# Substitutions in a minibinder against a Bacillales DeoR-type helix-turn-helix protein

The target is an HTH deoR-type domain-containing protein from Bacillales. Its binding site consists largely of loops, flanked by strands and helical segments.

Target sequence: MLPIERKKQILTWLQKVDFLRVTEISKRLNVSEMTVYRDVAALVKEGKVLKTSNGIAVAGATADFQGCVYCAKPIHTRLTVQLILTDDQIEQTCCMHCALLRYSKIEFKVAQLICQDFLTDTTINAKKATFLIDSTAQINCCRPEVLPFASQPQAQQFQYGFGGQLMLFDEALIELKQAMTGQACRH

Starting minibinder, 66 residues: QTELEEARDDMDEALALKHKYLDEYDAATDAGDKAKAKASWAKSREQVRLYNVNEKRYNRLKREQQ

Two binder helices face the site. Helix 1 runs from target R21 and T52–N54, past V69 and Y70, to R102, K105 and K109. Helix 2 meets target D18, F19, L50 and the loop spanning G67–K73. All structures are computed, and every statement about binding rests on a predicted score for the interface, not on a measurement. Each mutant is compared with the reference, the best design up to that point.

## 1. E3I

E3I, at the start of helix 1, improves predicted binding. The glutamate forms a salt bridge with target R21, whereas isoleucine keeps only the packing, presumably against the arginine's aliphatic stem. Elsewhere, binder W41 gains contact with target E91, and the backbone of binder D26 hydrogen-bonds to target K109, so the benefit may not be wholly local. E3I enters the reference.

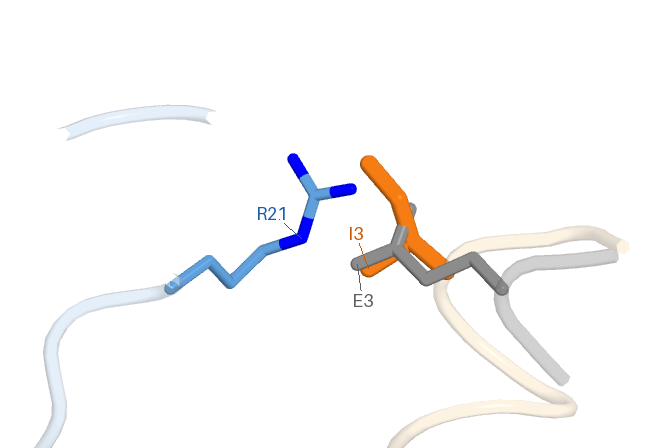
E3I beside target R21, with the old side chain in gray, the new one in orange and the target in blue. The close-ups each come from a single predicted structure, whose polar contacts are dashed; only those that persist from model to model count as bonds in the text.

## 2. D10L

With D10L in helix 1, predicted binding is much weaker. The aspartate lies against target T52 and N54 and hydrogen-bonds to both, which a leucine side chain cannot do. The mutant cannot be placed reliably on the target, so blaming these lost bonds is an inference. D10 is retained.

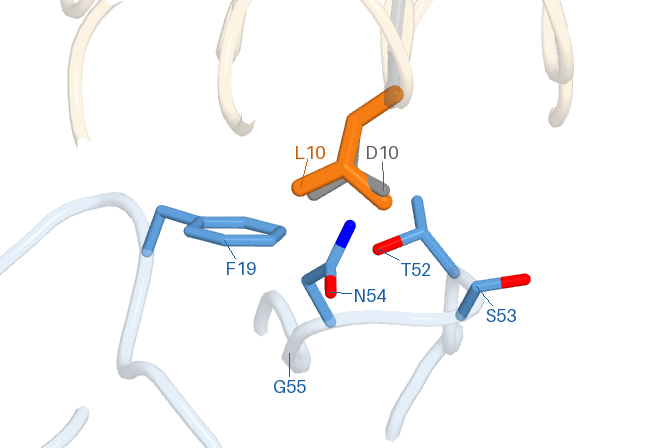
D10L, superimposed on the reference pose, with target F19 and T52–G55.

## 3. R57F

The modelled interface deteriorates sharply with R57F in helix 2. The arginine rests against target F19, close to the like charge of target R21. Phenylalanine removes that repulsion but contacts R21 instead of F19. Binder V48 gains target C71, while binder K18, H19 and L22 lose interactions with target V69 and Y70, suggesting a costly shift in the binder's seating. R57 stays.

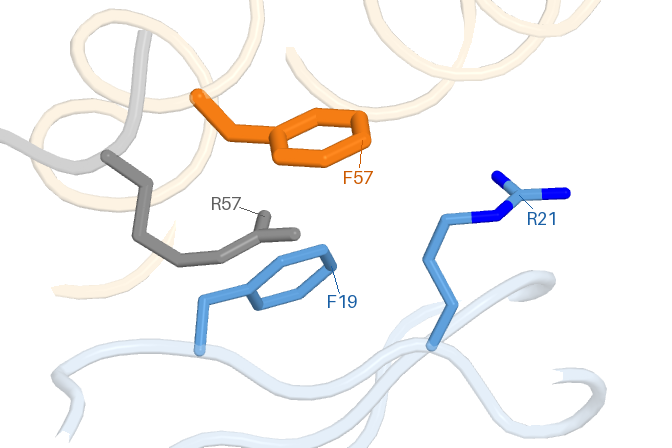
R57F with target F19 and R21.

## 4. R49Y

The helix 2 mutant R49Y is more likely to bind, by the model. Arginine contacts target V58 and hydrogen-bonds to its backbone, whereas tyrosine lies against target A61 and T62. These small residues plausibly offer a good surface for a flat ring, which is also less flexible than arginine. The reference now carries E3I and R49Y.

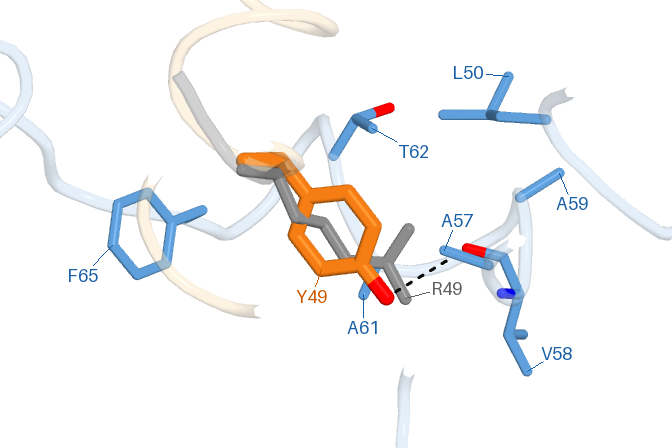
R49Y among target residues including V58, A61, T62 and F65.

## 5. T29Q

T29Q, in helix 1, leaves predicted binding essentially unchanged. Threonine only grazes target K109. The longer glutamine also approaches target L85, D87 and Q89, but these contacts are all marginal and appear to add little. The substitution is not kept.

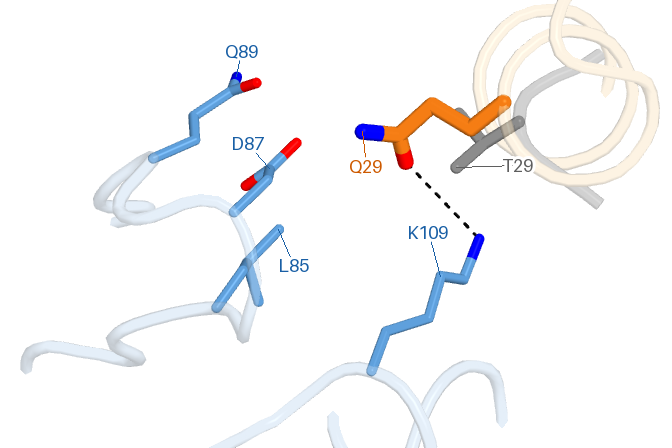
T29Q near target L85, D87, Q89 and K109.

## 6. K56V

By the score, K56V in helix 2 is on a par with the reference. The lysine's salt bridge with target D18 disappears, and valine makes no lasting contact. Binder Y51 also loses a hydrogen bond to target K73, and binder N52 its contact with target P74. These interactions seem dispensable here, but the reference keeps K56.

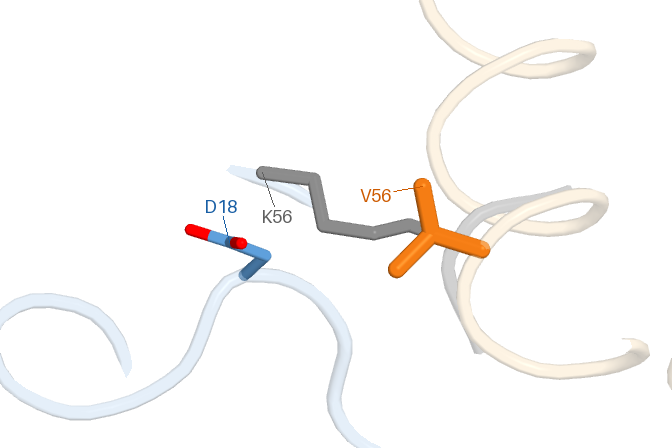
K56V and target D18.

## 7. E46S

Predicted binding is reduced by E46S in helix 2. Glutamate spans target L50 and T62, while the shorter serine reaches only L50. Binder Y51 and N52 lose the same interactions as in the neutral K56V mutant, which makes the lost reach to T62 the likelier cause. E46 is retained.

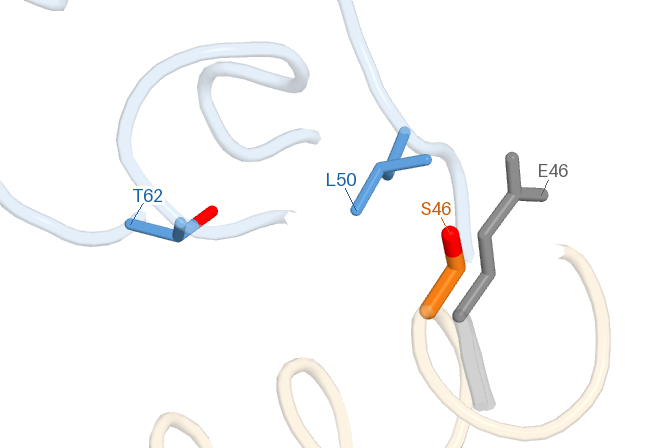
E46S with target L50 and T62.

## 8. Y25W

Y25W, in helix 1, is far inferior by the score. The tyrosine hydrogen-bonds to target Q89, whereas tryptophan sits against target E91. Binder W41 loses its own contact with E91, binder D26 ends up near that like charge, and binder N52 leaves target P74. The larger ring probably both sacrifices a useful bond and disturbs its neighbours. Y25 stays.

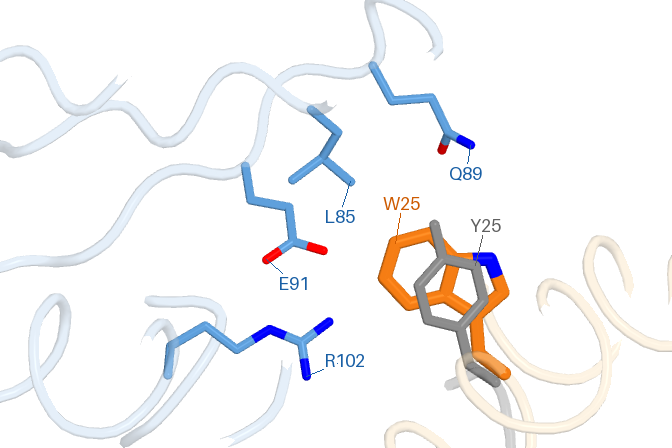
Y25W among target L85, Q89, E91 and R102.

## 9. H19F

The modelled interface is about as good with H19F in helix 1. Either ring lies against target Y70, suggesting that ring packing matters more here than histidine's polarity. The bond from binder Y51 to target K73 is again lost without evident cost. The reference is unchanged.

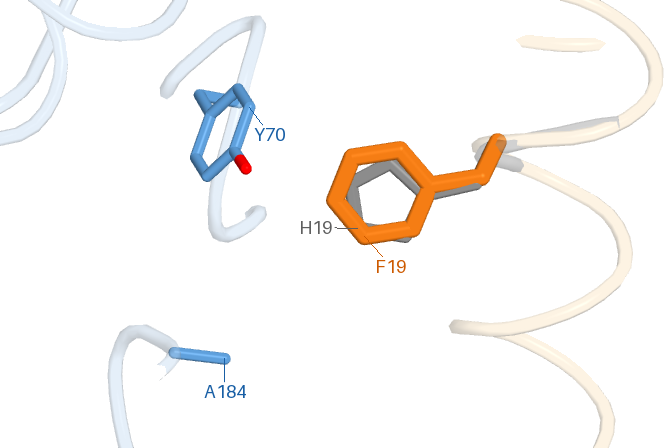
Binder substitution H19F with target Y70 and A184.

## 10. D10I

D10I makes the design much less likely to bind, by the model. Isoleucine exchanges this helix 1 aspartate's hydrogen bond to target N54 for packing against target F19 and T52. Binder E13 and K18 lose hydrogen bonds to the backbone of target S53 and V69, respectively, and target E91 parts from binder W41 and nears the like charge of binder D26. Nonpolar contact apparently cannot replace the polar anchor, and D10 is kept.

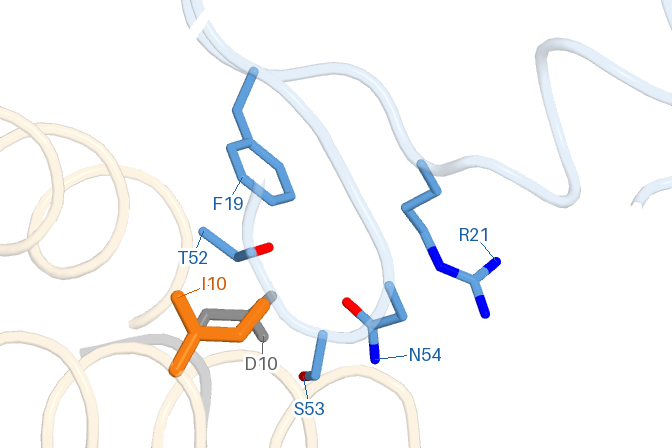
D10I with target F19, R21 and T52–N54.

## 11. D23Q

Predicted binding holds steady with D23Q in helix 1. The salt bridge to target K105 is lost, and glutamine finds no stable partner. Binder R45 gains a hydrogen bond to the backbone of target F65, so the bridge may be either minor or compensated. D23Q is not carried forward.

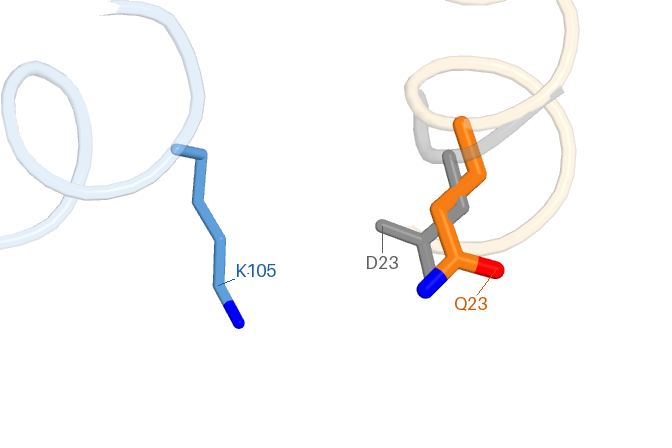
D23Q and target K105.

## 12. L15F

L15F, in helix 1, scores about level with the reference. Leucine only brushes target C71 and A72, while phenylalanine makes fuller contact with target C71 and R186. Binder Y51 loses its bond to target K73. The contacts do not explain why the added packing brings no gain. L15 remains.

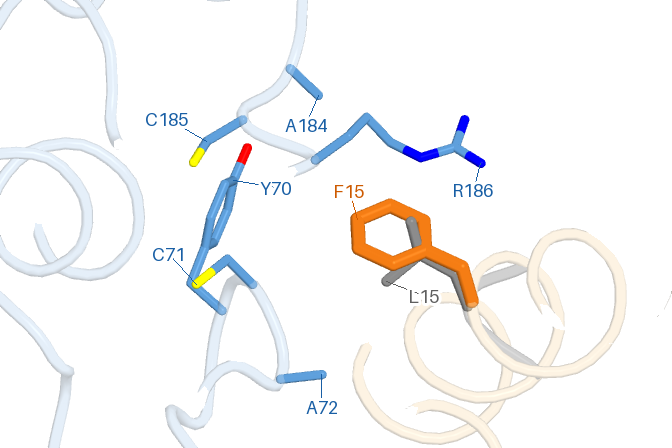
L15F with target Y70–A72 and A184–R186.

## 13. D10L with R49Y present

On the reference that now includes R49Y, D10L again greatly reduces predicted binding. This time leucine is placed against target F19 and N54, without the aspartate's hydrogen bond to N54. Binder E6 bonds to N54 instead, but binder D26, Y51 and N52 lose hydrogen bonds to target K109, K73 and A72, respectively. As with isoleucine, the likely problem is a nonpolar group facing a polar turn. D10 stays.

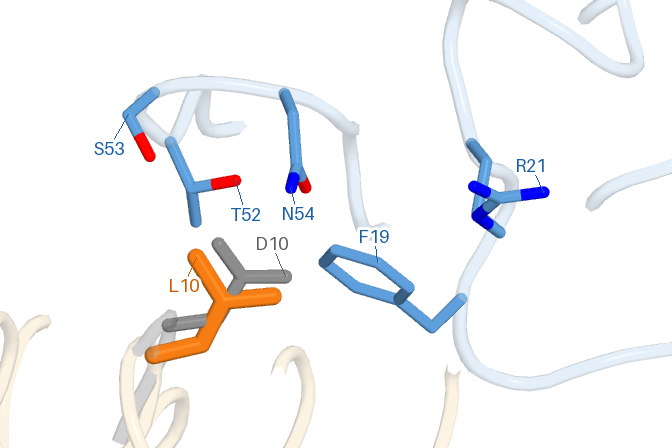
D10L with target F19, R21 and T52–N54.

## 14. K18M

Predicted binding is stronger with K18M in helix 1. Lysine hydrogen-bonds to the backbone of target V69 and Y70 and touches A72, whereas methionine nestles against all three. A flexible nonpolar chain may cover this loop without the cost of partly burying a charge. Although binder Y51 loses its bond to target K73, K18M joins the reference.

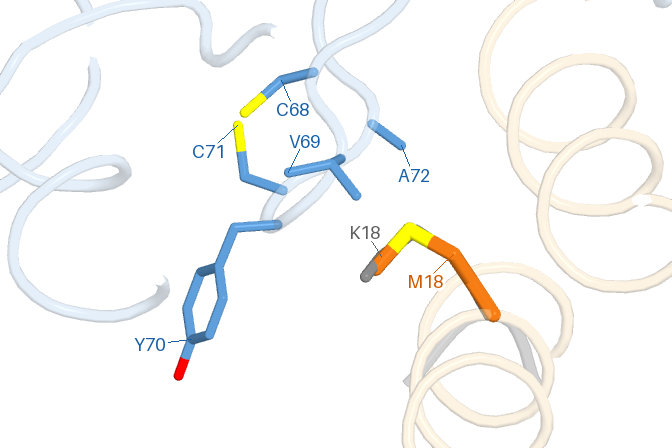
K18M beside target C68–A72.

## 15. V48F

V48F, in helix 2, causes a large deterioration of the modelled interface. Both side chains contact target F65, G67 and A72. However, binder M18 trades target V69 for C71, binder L15 loses C71, and binder W41 loses target E91. The ring probably overfills a space suited to valine and displaces nearby contacts. V48 is retained.

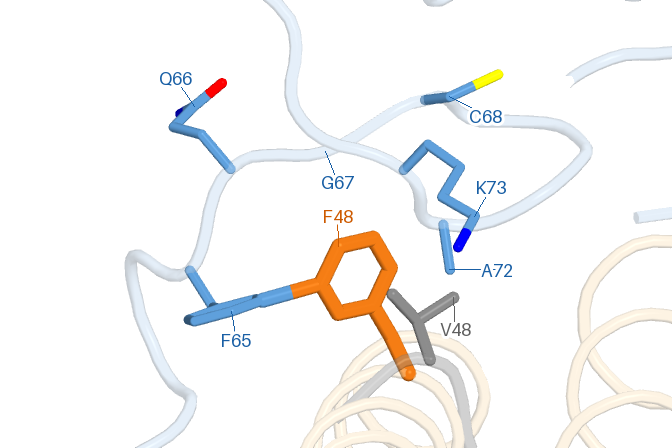
V48F among target residues including F65, G67 and A72.

## Final design and target preferences

The best design combines E3I, K18M and R49Y. Its predicted binding is far stronger than that of the start, and its interface is modelled with confidence.

Final sequence: QTILEEARDDMDEALALMHKYLDEYDAATDAGDKAKAKASWAKSREQVYLYNVNEKRYNRLKREQQ

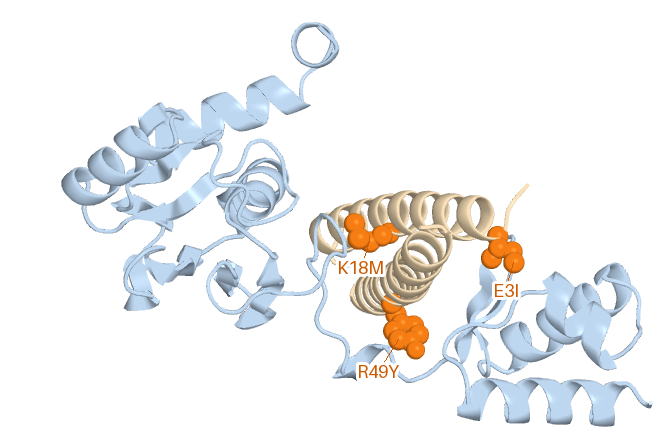
The final complex, with the target in pale blue, the binder in pale orange and the side chains changed by E3I, K18M and R49Y as orange spheres.

The predictions favor a binder that combines specific polar anchors with well-fitted nonpolar packing. The apparent anchors are aspartate at binder position 10, facing target T52 and N54, and tyrosine at 25, within reach of target Q89. Packing is best served by isoleucine at 3 against target R21, methionine at 18 over target V69, Y70 and A72, a compact valine at 48 beside target G67, and tyrosine at 49 on target A61, T62 and F65. The long side chains of binder E46 and R57 are also preferred, reaching target T62 and F19, respectively.

The salt bridges at binder positions 23 and 56 appear individually expendable, and the substitutions tried at 15, 19 and 29 make little difference. The predictions disfavor branched hydrophobic residues at 10, a short serine at 46, tryptophan at 25, and phenylalanine at 48 or 57.